The target was an anti-sigma factor antagonist from unclassified Acidobacteriota.

Target sequence: MSLDIKSREERGVTVVVPRGRLTLDYGSRLHDEVKRVVEGGARRVLIDLSAVDYVDSHGLGQMVACQTTLRRHEGQLRFAGLNEKVHRLMEMTSIPRILQFDSDLPTGLSKLAGTA

Starting nanobody, numbered sequentially along the chain: QVQLVESGGGLVQAGGSLRLSCAVSGRTLDIFLAGWFRQAPGKEREFVATIVWFVGSTLYADSVKGRFTISRDTAKNMVFLQMNSLKIEDTALYYCAVLEVGLLIRAGEVNYKYYWGQGTQVTVSS

Folding the sequences together gives this model.
Amino acid sequence: MSLDIKSREERGVTVVVPRGRLTLDYGSRLHDEVKRVVEGGARRVLIDLSAVDYVDSHGLGQMVACQTTLRRHEGQLRFAGLNEKVHRLMEMTSIPRILQFDSDLPTGLSKLAGTA
Amino acid sequence: QVQLVESGGGLVQAGGSLRLSCAVSGRTLDIFLAGWFRQAPGKEREFVATIVWFVGSTLYADSVKGRFTISRDTAKNMVFLQMNSLKIEDTALYYCAVLEVGLLIRAGEVNYKYYWGQGTQVTVSS
């Protein structure tokens, strides 16, 4: 039970790492951390979902809010760290129309690090 | 048991306005997206508008952008579509839909369900 969120820098990209559950119970904590790093100057942000156990619809909404924040500041946001099975199952929904996920963390990081 | 009930359809002259409502009832849903779709006779159902439930971000079909506004009331579990500057080609049966989602990331599962209403008819005459 819990949500813990840590951030680090890697190759000019701010990597935000939530651990635990992204649910209604934890409110806007993910979006708050993204706002904090953007206020600190971050413009290339990767959210690493590899330590997340569960995301409900509220958590997905927070991820959309994170995208909006980065777009407003002319930055880039990517999501990664889902296993291949979850990634493929999401392709059967309308979620990819709203949120875009990379197949793995190295791919997402390379795409962000390769941009100007 | 989940039910979506649309209302607010009817006959309206071109250039007029209508406001559609959709009440979502039954068990508490973990809604990610709410939206409106429409189907004219002899045509496939087409996307009109969607809203991200908790944050309010919206997406519209090009054919309605600037004329239609989707909104929702999360406390009342309601979805709305304000339709302005109506055209004859907007004539269709309008459906409300919601998408419920849960990602069991560690278990490798995606639980999702679409819920649909029965539709409300909008008819635009000259």

All structures and outcomes were computed, and none was tested experimentally.

## Mutant 1

With F54->Y and Y114->L in the starting nanobody, predicted affinity was essentially unchanged. In CDR2, F54 had rested against target H58, and tyrosine extended that contact along the helix to G61, Q62 and A65. In CDR3, leucine lost the hydrogen bonds that Y114 had made to target S94. Gain and loss may have cancelled, and the starting design remained the baseline.

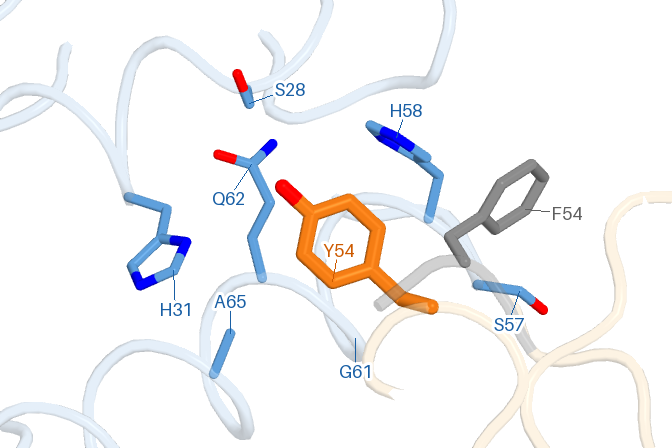
F54->Y beside target H58, G61, Q62 and A65, with the old side chain gray, the new one orange and target residues blue. Each close-up shows one of several predicted models, with close polar atoms joined by dashes; the text counts only contacts that most of the models share.

## Mutant 2

The CDR1 replacements D30->L and F32->L were predicted to destabilize the complex severely. Leucine at 30 removed a negative charge near target D56, but also gave up a hydrogen bond to the backbone of target S57. Leucine at 32 kept the ring's contacts with target L60 and I95 but lost S57 and V64. Relieving charge repulsion apparently could not offset these losses.

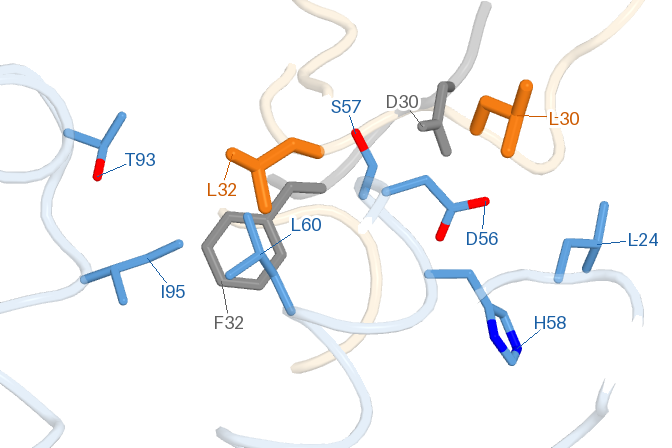
D30->L and F32->L near target L24, D56, S57, L60 and I95.

## Mutant 3

V101->K and V110->L, both in CDR3, gave a mutant far inferior by the score, with no reliable binding pose. V101 had lain against target L60 and I95, and V110 against target V86 and L89. Placing a charged lysine in a hydrophobic patch was the likelier problem, although the replacements were not tested separately.

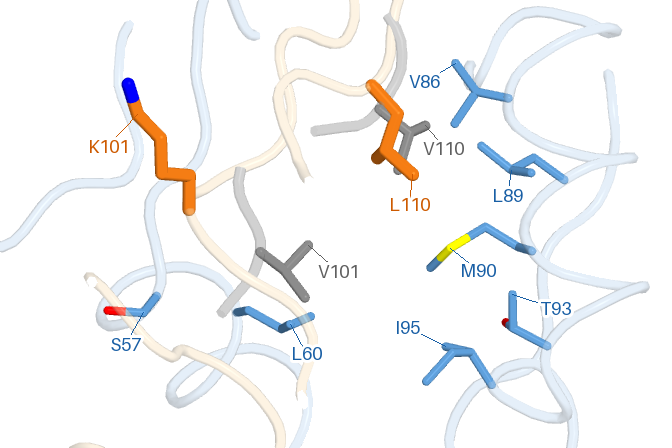
V101->K and V110->L among target L60, V86, L89 and I95.

## Mutant 4

When I31->T was combined with I105->Y, the modelled interface deteriorated sharply. Either residue at CDR1 position 31 only grazed target S57, though neighbouring D30 lost its contacts with that serine. In CDR3, I105 had nestled against target V52 and L82, with backbone hydrogen bonds to D53 and N83. Tyrosine added target V86 but lost those bonds, suggesting that the ring shifted the loop.

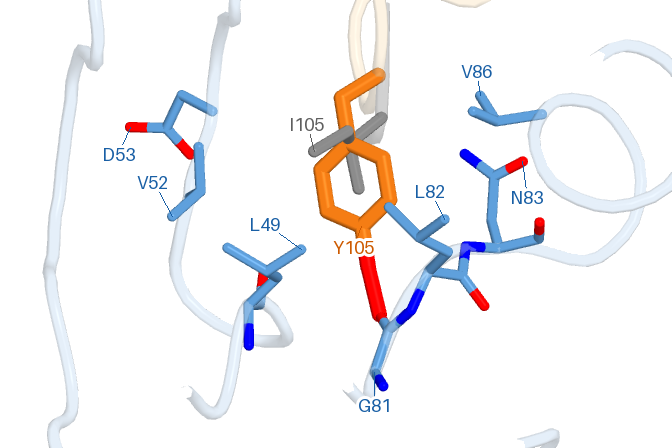
I105->Y beside target V52, D53, L82, N83 and V86.

## Mutant 5

D30->N with I105->W was expected to reduce affinity. Asparagine retained only a backbone hydrogen bond to target S57. Tryptophan reached additional hydrophobic residues, target L49, V55 and V86, but lost the bond to N83, while binder V101 and L103 lost contact with target I95 and M90, respectively. A larger side chain may have gained local contact at its neighbours' expense.

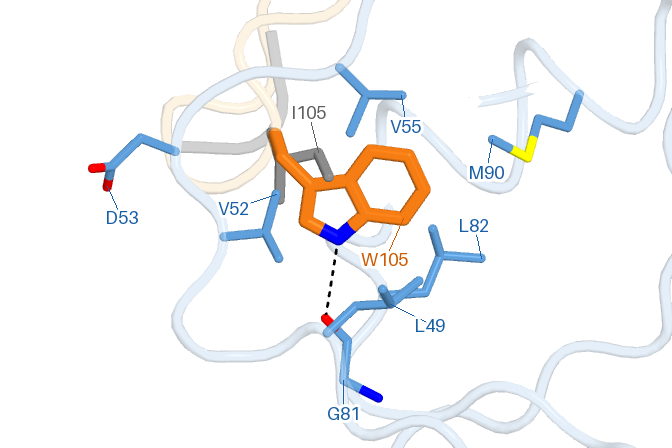
I105->W among target L49, V52, V55 and L82.

## Mutant 6

After F32->R and Y112->R, predicted affinity fell steeply, and the nanobody could not be placed with confidence. F32 had covered target L60, V64 and I95, and Y112 in CDR3 had leaned on target T93. That largely nonpolar surface probably offered little compensation for burying arginine's charge.

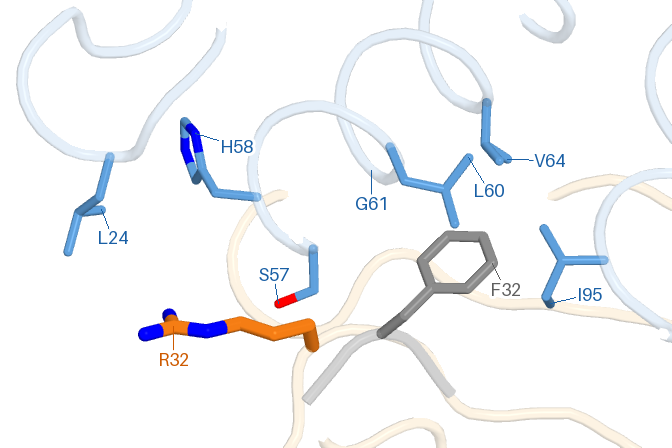
F32->R facing target S57, L60, V64 and I95.

## Mutant 7

The adjacent CDR3 replacements L104->R and I105->Y proved inferior by the score. Arginine lay against target Y54, as leucine had. Tyrosine this time kept the backbone pairing with target D53 and reached L49, V55 and V86, but again lost the bond to N83. Binder L33 and V101 also lost contact with target I98 and I95, respectively, consistent with a ring unsettling the wider fit.

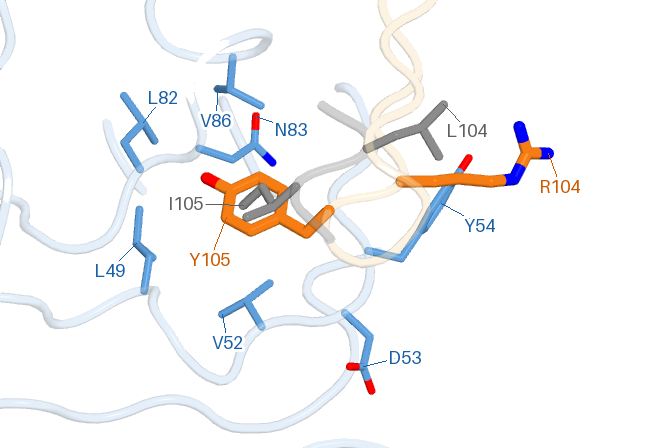
L104->R and I105->Y near target V52, D53, Y54, L82 and V86.

## Mutant 8

V101->L together with L104->N was predicted to stabilize the complex. Leucine met the same target residues as valine, L60 and I95, and may have filled the space better, although the backbone hydrogen bonds to S57 were absent from this model. Asparagine stayed against target Y54, so position 104 evidently tolerated a polar group. The contacts did not clearly explain the gain. Both replacements entered the baseline.

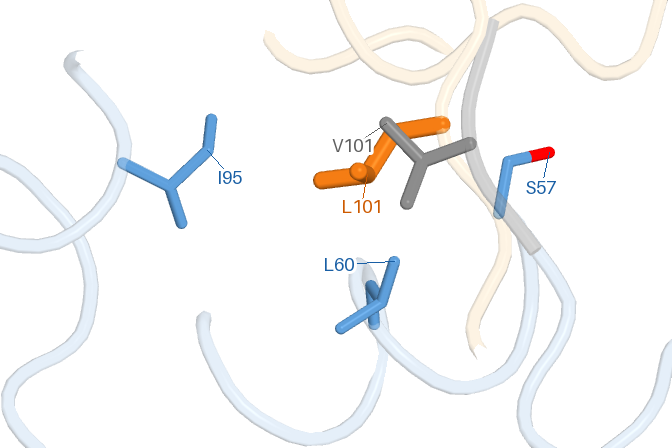
V101->L beside target S57, L60 and I95.

## Mutant 9

Introducing R106->S and G108->L into CDR3 lowered predicted affinity. Serine preserved the backbone pairing with target D53 but removed arginine's salt bridge to it. G108 had only skirted target K85, V86 and L89, whereas leucine pressed against K85. Either the lost charge pair or the loss of glycine's flexibility could have been responsible, and the baseline was retained.

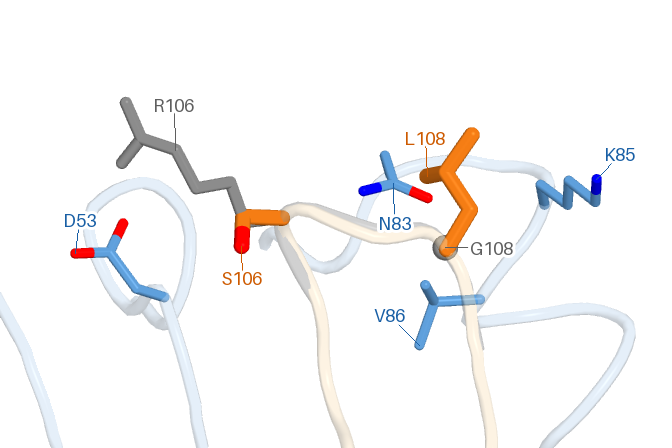
R106->S and G108->L near target D53, K85 and V86.

## Mutant 10

With F54->L and G102->V, the modelled interface improved. F54 had contacted target S57 and H58, while leucine lay along the helix at H58, G61 and Q62. In CDR3, G102 had scarcely reached target V55, and valine supplied a side chain that met Y54 and D56. Closer packing at either site could account for the gain, and both replacements were carried forward.

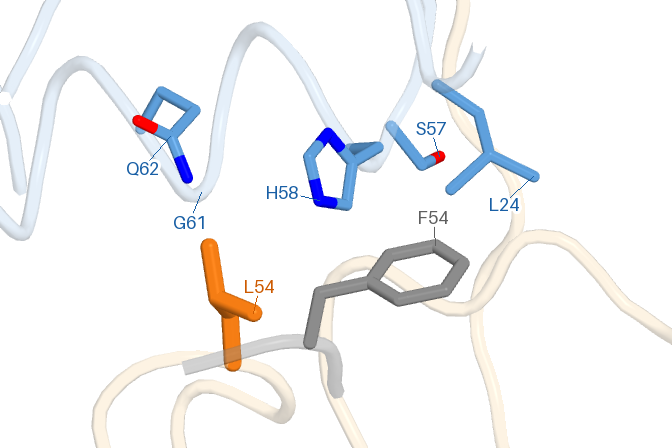
F54->L against target H58, G61 and Q62.

## Mutant 11

D30->S and L33->M in CDR1 were expected to reduce affinity greatly. Serine kept its own backbone bond to target S57 but lost aspartate's hydrogen bonds to the backbone of S57 and H58. A carboxylate suits the exposed amides at the start of a helix, which may explain why aspartate was accommodated so near target D56. Methionine also lost leucine's contact with target I98.

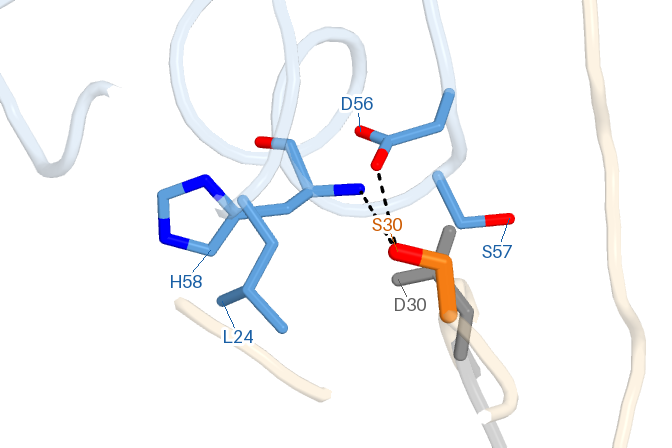
D30->S near target D56, S57 and H58.

## Mutant 12

The mutant carrying I105->S and E109->Q was inferior to the baseline by the score. Serine maintained the backbone pairing with target D53 but no longer reached V52, L82 or V86. CDR3 position 109 remained at the fringe, near target V86. The vacated hydrophobic site was the more plausible cause.

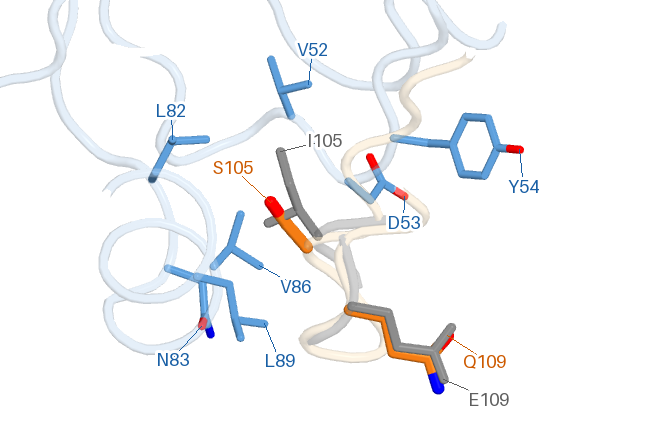
I105->S and E109->Q near target V52, D53, L82, V86 and L89.

## Mutant 13

Combining L54->N with L101->F made predicted affinity fall sharply. Asparagine formed hydrogen bonds to target H58 but lost contact with Q62. Phenylalanine kept leucine's contacts with target L60, T93 and I95, along with the S57 backbone bonds that had reappeared in the baseline, and added M90. These additions did not explain the outcome, though burying a polar amide or crowding in a ring might have been costly.

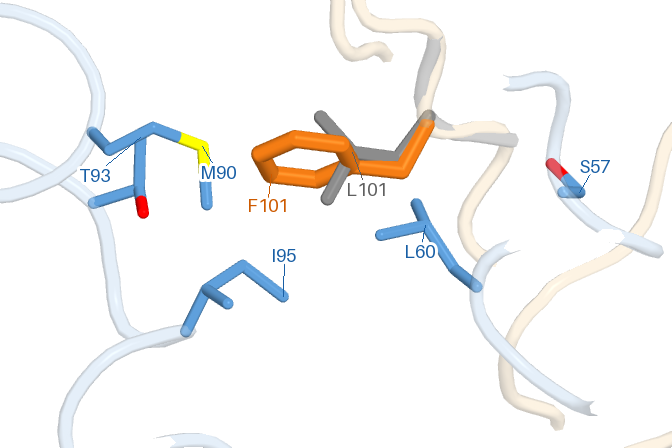
L101->F among target S57, L60, M90, T93 and I95.

## Mutant 14

I105->M and V110->Q caused the modelled interface to deteriorate markedly. Methionine spread to target Y54 and V55 and bonded through its backbone to N83, but left V86. Glutamine kept valine's contact with target L89 and lost M90. A polar group probably suited that hydrophobic helix face poorly, though flexible methionine may have shared the blame.

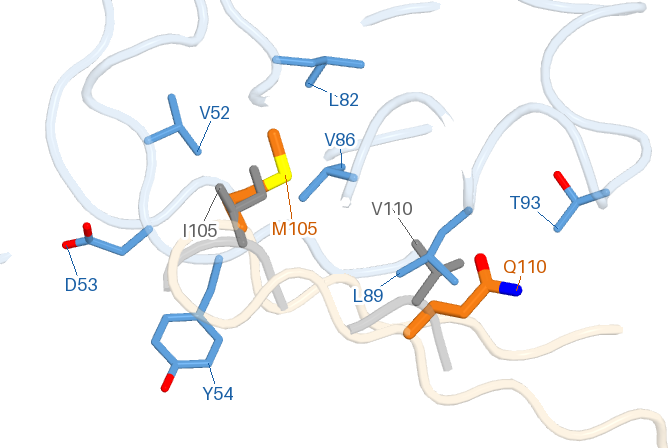
I105->M and V110->Q beside target V52, D53, L82, V86 and L89.

## Mutant 15

L103->Y and E109->R, both in CDR3, were predicted to destabilize the complex strongly. Tyrosine preserved the backbone pairing with target V55 but traded leucine's packing there for L60, L89, M90, I95 and a hydrogen bond to T93. Meanwhile binder L101 lost target I95, and binder V102 lost target Y54. With arginine only brushing target L89, crowding by the ring seemed the likelier cause.

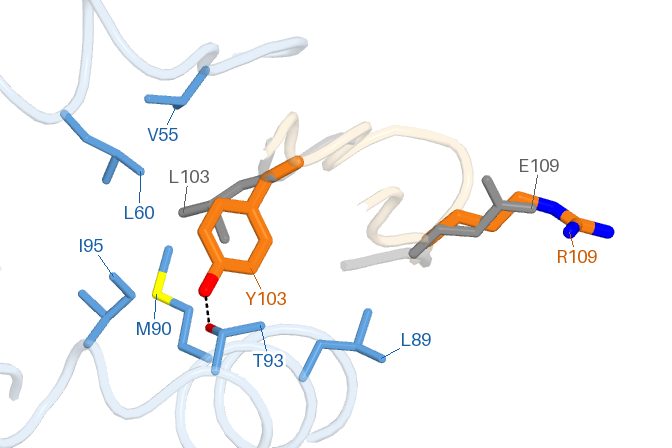
L103->Y and E109->R near target V55, L60, L89, M90, T93 and I95.

## Mutant 16

R106->S, now paired with Y114->D, was expected to enhance affinity. In this baseline R106 touched target D53 without a salt bridge, and serine preserved the backbone pairing. Neither residue at 114 held a lasting contact. Elsewhere, binder I105 regained its bond to target N83, and binder F32 exchanged target I98 for I95, so the benefit may have been indirect. This mutant became the baseline.

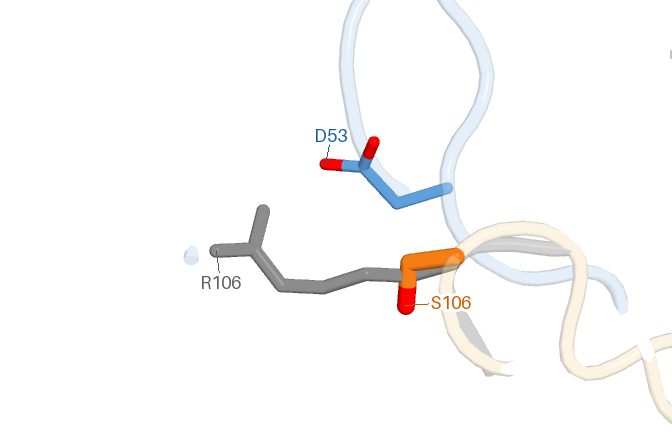
R106->S beside target D53.

## Mutant 17

With L54->N and G108->P, the mutant was far inferior by the score and yielded no trustworthy pose. Asparagine again replaced a nonpolar side chain lying along target H58, G61 and Q62. Proline, at the edge of the interface near target K85, V86 and L89, may have denied CDR3 a conformation that glycine allowed.

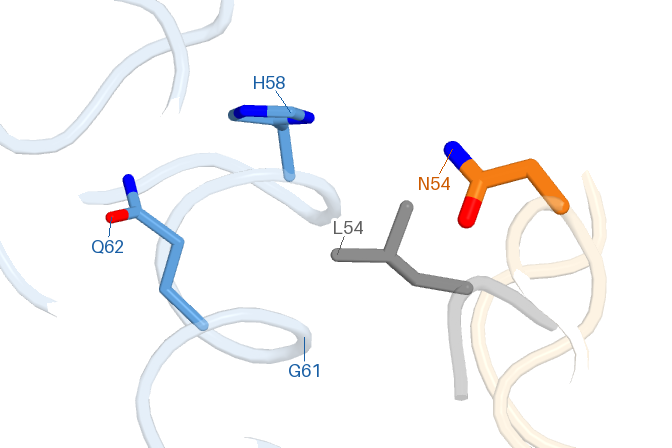
L54->N beside target H58, G61 and Q62.

## Mutant 18

F32->I and G108->T brought a large fall in predicted affinity, leaving the binding mode unresolved. F32 had spanned target S57, L60, G61, V64 and I95, a surface that isoleucine probably could not cover as well. Threonine, like leucine and proline before it, would have restricted the backbone at 108. The baseline stood.

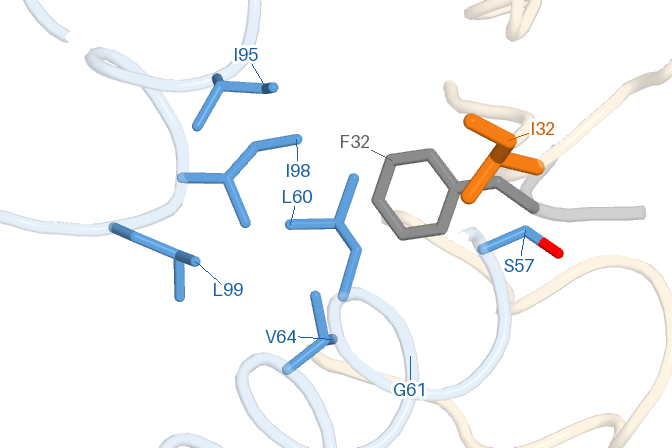
F32->I facing target S57, L60, G61, V64 and I95.

## What the predictions favored

The best design was mutant 16, which carried F54->L, V101->L, G102->V, L104->N, R106->S and Y114->D. It was far superior to the starting nanobody by the score, and its interface was predicted with confidence.

Final sequence: QVQLVESGGGLVQAGGSLRLSCAVSGRTLDIFLAGWFRQAPGKEREFVATIVWLVGSTLYADSVKGRFTISRDTAKNMVFLQMNSLKIEDTALYYCAVLELVLNISAGEVNYKDYWGQGTQVTVSS

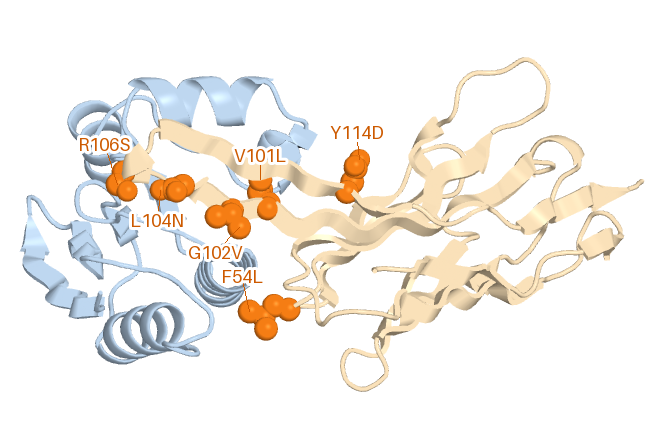
The final complex, with the target pale blue, the binder pale orange and side chains that differ from the start as orange spheres.

The predictions favored a CDR3 whose backbone paired with target D53, V55 and S57 while medium-sized aliphatic side chains filled the adjoining hydrophobic surface. Binder L101 and L103 covered target L60, M90 and I95, binder I105 fitted against target V52 and L82, and binder V110 met target L89 and M90. Valine at 102 added contact with target Y54 and D56. Positions 104, 106 and 114 accepted polar residues, and a salt bridge to target D53 was dispensable.

Along the target helix beginning at S57, the models favored aspartate at binder position 30 for backbone hydrogen bonding, phenylalanine at 32 over target L60, V64 and I95, and leucine at 54 against target H58, G61 and Q62.

Because replacements came in pairs, these preferences remained inferences. The predictions argued against charged or polar groups at binder positions 32, 101 and 110, rings at 101, 103 and 105, and asparagine at 54. Every mutant that replaced D30, F32, I105 or G108 scored below its baseline, and additional contacts often failed to help when existing ones were lost nearby.